The target is a phosphoribosyltransferase from the Parcubacteria group.

Target sequence: MNIQTNRLINSLAKQVIHLEQPIHVLAICSGGKTVGRHIHKYLKNKGIKSSYFEVWTNIVNGKAEVWKSNFKKKHYVGTALIAEDVIWNGGSVNATKKILKQMKSKKPYVAVILDCNHKADFAVFR

Starting nanobody, numbered sequentially along the chain: QVQLVESGGGPVEAGGSLRLSCAASGRTSSIDMMAWFRQAPGKEREFLSVLIWSDGSTSIADSVKGRFTMSRDPAKITVYLQMNGLKPEDTAVYYCAAPLKDSRFSFSFLSGIGDWGQGTQVTVSS

Predicted complex (target, then binder):
């Protein structure tokens, strides 16, 4: 990962370091993998309890749906942090939020590099 | 790979207008959106606008809303930034980015994050 990409994701990670631990990073795949993995690595290097998970979405009848995830009900304590590279309408994020709500997780935060429509809680660009 | 070439910059007097172009070439079938950014000397890179390729929808950053508009040429992979009412503070290098579609519903921003092109210089005199 080049130095400019590292700087962008570090800027995003700095915004979330004070969230309630453990911080469960849920990357919206595939675009959010790099962002989510880097945030998770940044948190670990700062000694912040965190974990990393991946969420895959698909469009079914015009709506985003989660079709695969390794985030389980036992991970609902602390903070759920959804990571994406770009958010436009938030379809995949909304689908992920629905799954988390069904698991009785606290309301998640959303962190992105580019927030096109004021849909994220944390962003590098908006 | 995708190659992006910005053009249309140059000197302009305050109150004037410019139209920037960004032409994409190479593996353009993976482009899902195109965006404009700028960077003034000594300042951080700033998001300006984004266009969703599939339907032409745009979003414009609040700092330039009402003065800048984004559009595309549907016949080719080219986007434009129309800049009106230019001010000295608009002086910057303007960059195009094309976050790539990674798979089903996620955008990959990897080729756009940290892989900035040469840009095109806009210089607005008093």

All structures and binding outcomes here come from computational prediction rather than measurement.

## Design 1: positions 52 and 108

Phenylalanine in place of the binder's Ile52 (CDR2), with threonine in place of Ser108 (CDR3), is predicted to be strongly deleterious against the starting baseline. Ile52 rests on target Trp88, while Ser108 has no consistent partner. The mutant cannot be placed reliably, and neither mutation can be blamed alone.

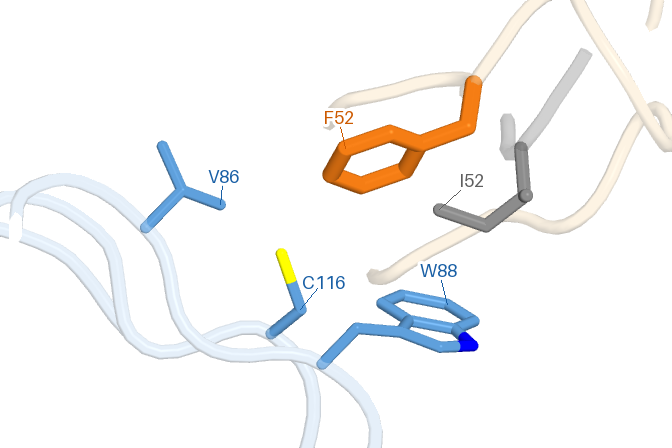
Phenylalanine (orange) in place of Ile52 (gray), with target Val86, Trp88 and Cys116 (blue). In every panel, a dashed line is a polar contact in that particular model; the text goes by what most predictions agree on, which may be fewer bonds.

## Design 2: positions 50 and 102

Tyrosine in place of Val50 (CDR2) and serine in place of Asp102 (CDR3) are together predicted to be strongly deleterious. Val50 lies against target Trp88 and Cys116, whereas Asp102 only grazes target Ser30. No dependable complex emerges, possibly because tyrosine overfills the valine's space.

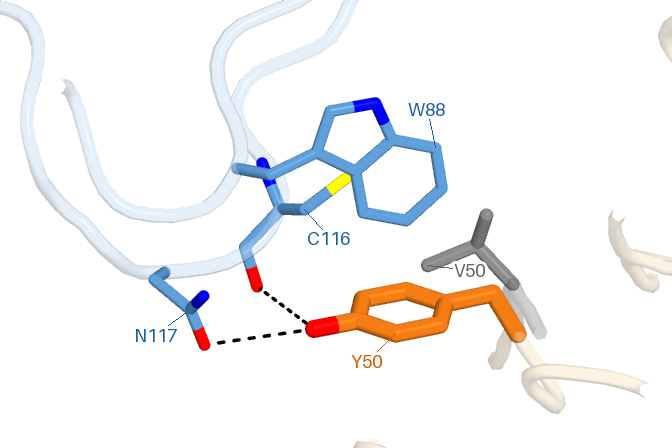
Tyrosine in place of Val50, with target Trp88, Cys116 and Asn117.

## Design 3: positions 57 and 102

With tryptophan in place of Ser57 (CDR2) and threonine in place of Asp102, the prediction is severely deleterious. The small Ser57 sits against target Trp88, where a bulky ring may not fit, but the mutant's placement is too uncertain to tell.

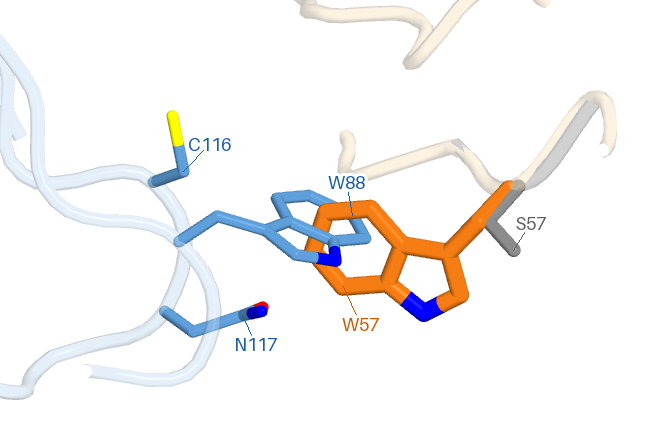
Tryptophan in place of Ser57, overlaid on the baseline pose with target Trp88, Cys116 and Asn117.

## Design 4: position 105

Tyrosine in place of Phe105 (CDR3) is predicted to be strongly beneficial, and joins the baseline. Phenylalanine has no persistent contact, but tyrosine settles against target Ile59. Binder Met33 also gains target Cys116 and binder Leu110 gains target Thr5 and Ile9, although binder Phe47 loses target Phe125. The added hydroxyl may suit a partly exposed site and help seat the whole loop.

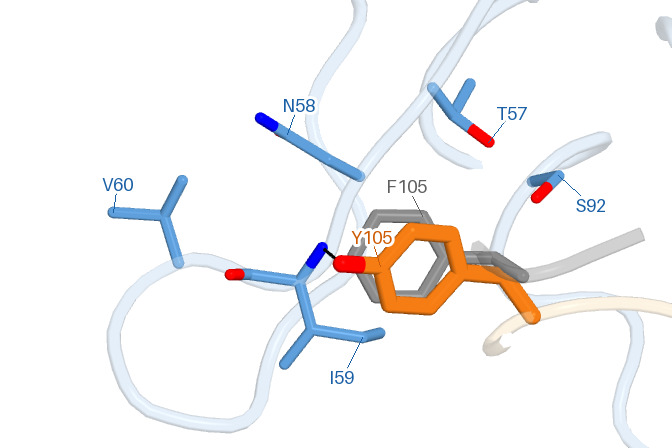
Tyrosine in place of Phe105, with target Asn58, Ile59 and Val60.

## Design 5: position 106

For aspartate in place of Ser106 (CDR3), a strongly deleterious effect is predicted. Serine brushes target Gly31 and Glu84; aspartate brushes target Gly31, Thr34 and Asp85. The binder shifts: its Met33 leaves target Cys116, its Tyr105 leaves target Ile59, and its Phe109 loses a backbone hydrogen bond to target Asp85. Repulsion from the acidic patch may contribute in this background.

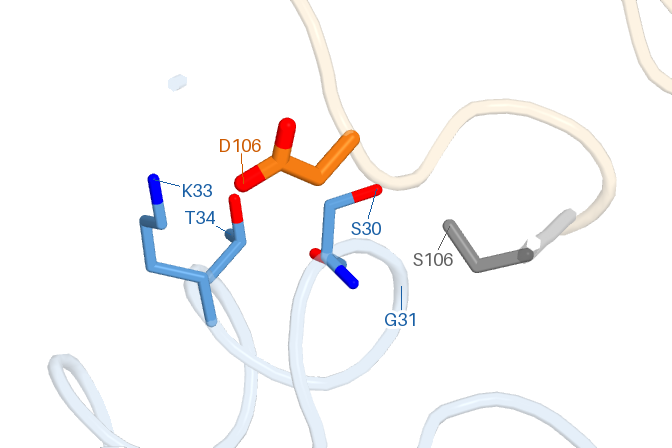
Aspartate in place of Ser106, with the baseline overlaid on the new pose near target Gly31 and Thr34.

## Design 6: position 108

Threonine in place of Ser108, now alone, is predicted to be deleterious. In the current baseline, serine hydrogen-bonds to target Asp85, but threonine only skims that residue and target Gly31. Its extra methyl group may turn the hydroxyl out of position.

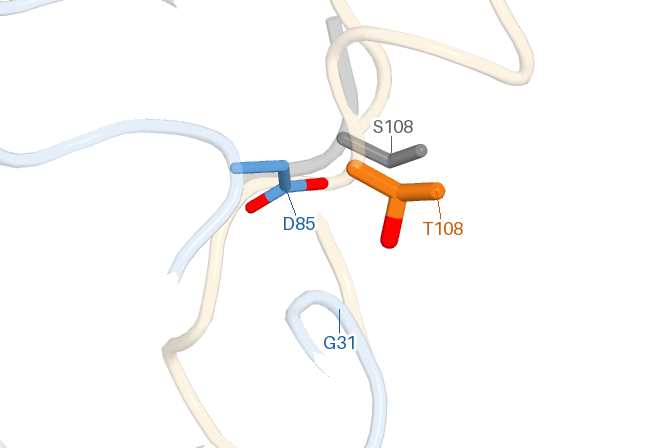
Threonine in place of Ser108, with target Gly31 and Asp85.

## Design 7: positions 59 and 109

Combining threonine in place of Ser59 (CDR2) with glutamate in place of Phe109 (CDR3) is predicted to be highly deleterious. Ser59 contacts target Trp88 and hydrogen-bonds to the target's Cys116 backbone, while the Phe109 ring lies against target Ile113 and Phe125. The mutant finds no reliable binding mode. A charge in this hydrophobic patch is a plausible cause, though threonine may contribute.

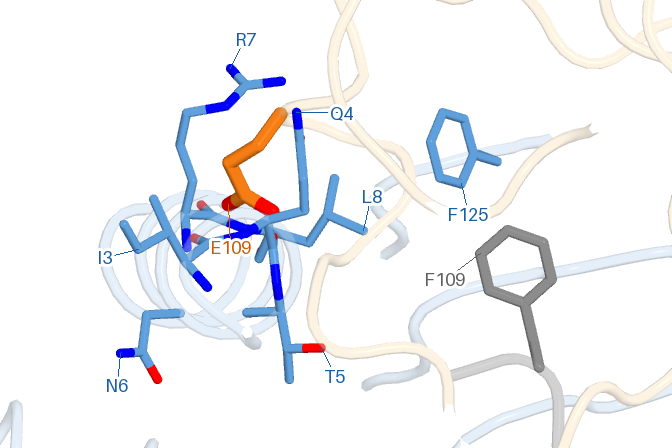
Glutamate in place of Phe109, overlaid on the baseline pose with target Arg7, Leu8 and Phe125.

## Design 8: positions 50 and 102

Glycine in place of Val50, with lysine in place of Asp102, is predicted to be beneficial, and both enter the baseline. Glycine keeps only a light touch on target Trp88. Lysine grazes target Ser30, giving up the hydrogen bonds aspartate makes to that residue and the target's Gly31 backbone.

Elsewhere, binder Met33 gains target Trp88 as binder Ser57 loses it, and binder Phe47 and Ser59 gain packing against target Cys116. Removing valine may let these neighbours close in, but the two mutations are not separated.

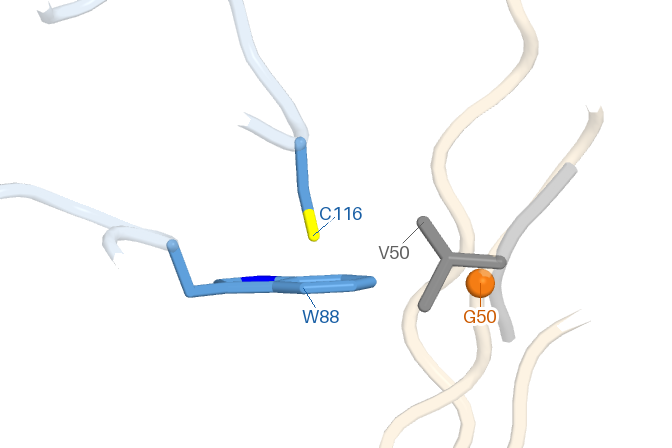
Glycine in place of Val50, with target Trp88 and Cys116.

## Design 9: positions 105 and 110

Aspartate in place of Tyr105 and arginine in place of Leu110, both in CDR3, give a strongly deleterious prediction. Tyr105 contacts target Ile59, and Leu110 nestles among target Thr5, Leu8, Ile9, Asp85 and Ile113, its backbone hydrogen-bonding to Asp85. Neither replacement holds a contact, and binder Phe109 loses its own bond to Asp85. Charged groups probably suit these largely nonpolar surfaces poorly.

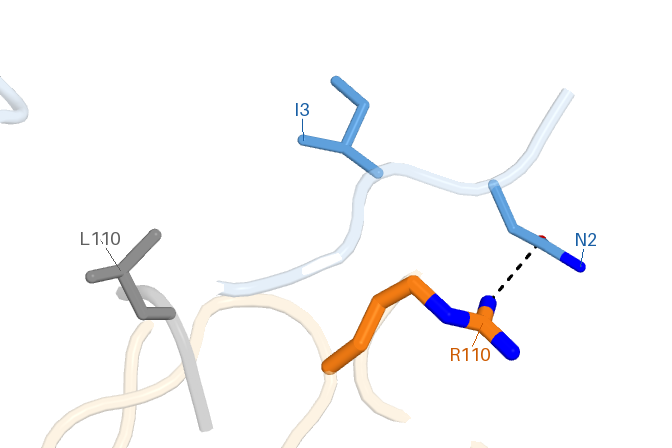
Arginine in place of Leu110, with the baseline overlaid on the new pose near target Asn2 and Ile3.

## Design 10: position 50

Isoleucine in place of Gly50 is predicted to be severely deleterious. It reaches target Trp88 and Cys116, but the binder moves, and its Met33, Phe37 and Phe47 lose target Trp88, Leu114 and Cys116, respectively. The branched side chain appears to act as a wedge, making contacts at its neighbours' expense.

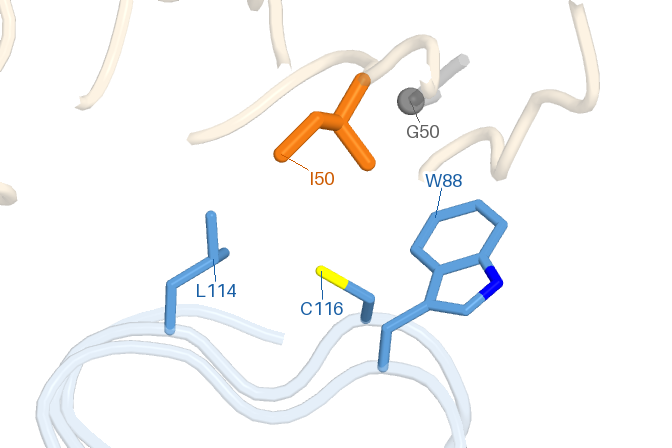
Isoleucine in place of Gly50, with target Trp88, Leu114 and Cys116.

## Design 11: position 110

The predicted effect of tryptophan in place of Leu110 is strongly deleterious. Of leucine's target partners, only Thr5 and Ile113 remain, and the backbone bond to Asp85 disappears. Binder Met33 also loses target Val86, and the binder's own Ile113 loses target Leu8. Although hydrophobic, the indole seems too large for this site.

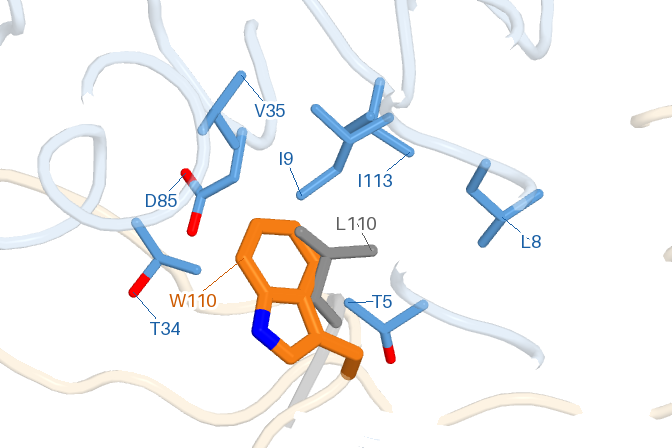
Tryptophan in place of Leu110, with target Thr5, Leu8, Ile9, Asp85 and Ile113.

## Design 12: position 50

Phenylalanine in place of Gly50 is predicted to be highly deleterious. Glycine's faint contact with target Trp88 gives way to a model with no trustworthy placement. As with isoleucine, crowding is the likely explanation.

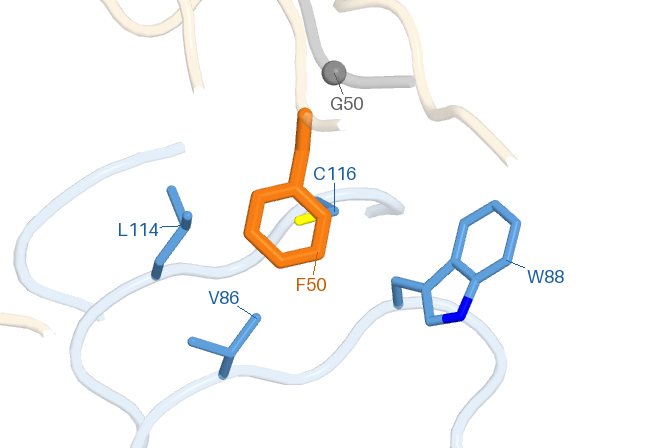
Phenylalanine in place of Gly50, with target Val86, Trp88, Leu114 and Cys116.

## Design 13: positions 104 and 106

Leucine in place of Arg104 (CDR3), with aspartate in place of Ser106, is predicted to be neutral, so the baseline stands. Leucine touches target Ile59 more lightly than arginine does, and aspartate brings a like charge near target Glu84. These contacts do not explain why aspartate is tolerated here but not in design 5; both the background and the accompanying mutation differ.

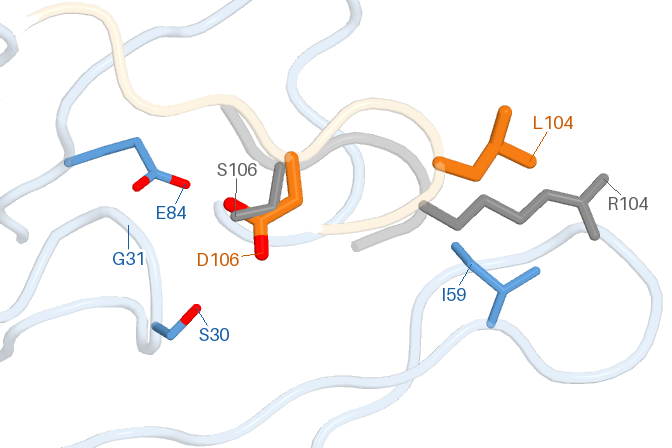
Leucine in place of Arg104 and aspartate in place of Ser106, with target Ser30, Gly31, Ile59 and Glu84.

## Design 14: positions 50 and 102

With serine in place of Gly50 and arginine in place of Lys102, the prediction is neutral, and neither is kept. Serine skims target Trp88 and Cys116. Arginine goes beyond lysine's marginal contact, meeting target Gly31 and forming a salt bridge with target Glu84. Binder Ser59, however, loses its packing against target Cys116, so gains and losses may cancel.

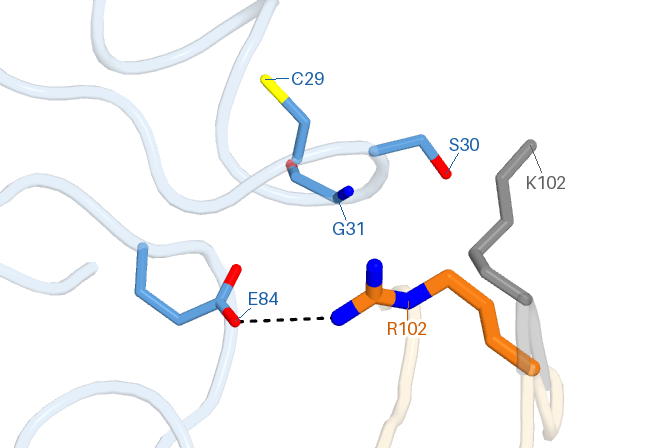
Arginine in place of Lys102, with target Ser30, Gly31 and Glu84.

## Design 15: positions 57 and 109

Tryptophan in place of Ser57, paired with methionine in place of Phe109, is predicted to be strongly deleterious. Ser57 now only grazes target Trp88, while Phe109 lies against target Ile113, Leu114 and Phe125. The mutant's position on the target is unresolved. Bulk at 57, loss of the ring at 109, or both could be responsible.

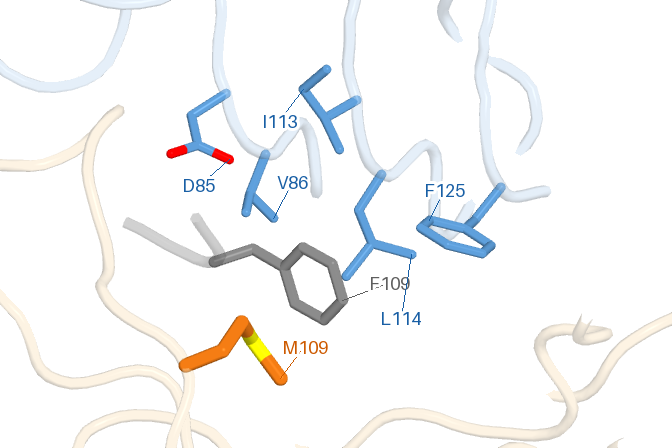
Methionine in place of Phe109, overlaid on the baseline pose with target Ile113, Leu114 and Phe125.

## Design 16: position 59

For leucine in place of Ser59, the prediction is severely deleterious. Leucine keeps target Trp88 and Cys116 and adds Asn117, but lacks the hydroxyl that bonds to the Cys116 backbone. Binder Arg45 gains target Phe125, and binder Phe47 gains a backbone hydrogen bond with target Arg126. These additions apparently cannot offset the lost bond or the extra bulk.

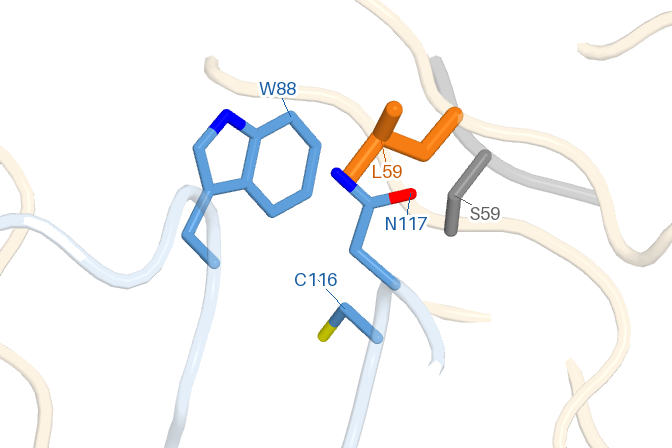
Leucine in place of Ser59, with target Trp88, Cys116 and Asn117.

## Final design and target preferences

Design 8 is best overall, with predicted binding far better than the starting nanobody's. It carries glycine in place of Val50, lysine in place of Asp102 and tyrosine in place of Phe105, and its interface is modelled with confidence.

Final sequence: QVQLVESGGGPVEAGGSLRLSCAASGRTSSIDMMAWFRQAPGKEREFLSGLIWSDGSTSIADSVKGRFTMSRDPAKITVYLQMNGLKPEDTAVYYCAAPLKKSRYSFSFLSGIGDWGQGTQVTVSS

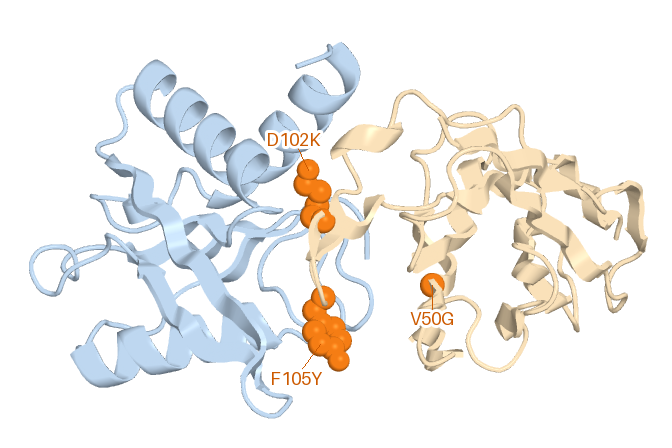
The final complex, with the target pale blue, the binder pale orange and the mutated side chains as orange spheres.

The predictions favor a binder that lays Met33, Phe37, Phe47 and Ile52 over the target's hydrophobic Val86, Trp88, Leu114, Cys116 and Phe125, with a salt bridge from binder Glu44 to target Arg7. Near Trp88, they favor a very small residue at binder position 50 (glycine, or perhaps serine) and a hydrogen-bonding serine at 59.

In CDR3, they favor tyrosine at 105 against target Ile59, serine at 108 bonding to target Asp85, and leucine at 110 among the target's nonpolar side chains. Phe109 also appears important, though it is never mutated alone. Lysine and arginine both seem acceptable at 102.

The predictions argue against bulk at binder positions 50, 59 and 110, and possibly 57, and against threonine at 108. Charges at 105, 109 and 110 look unfavorable, on evidence from paired mutations only, and aspartate at 106 depends on context. Added contacts seem to help little when they displace existing packing or hydrogen bonds.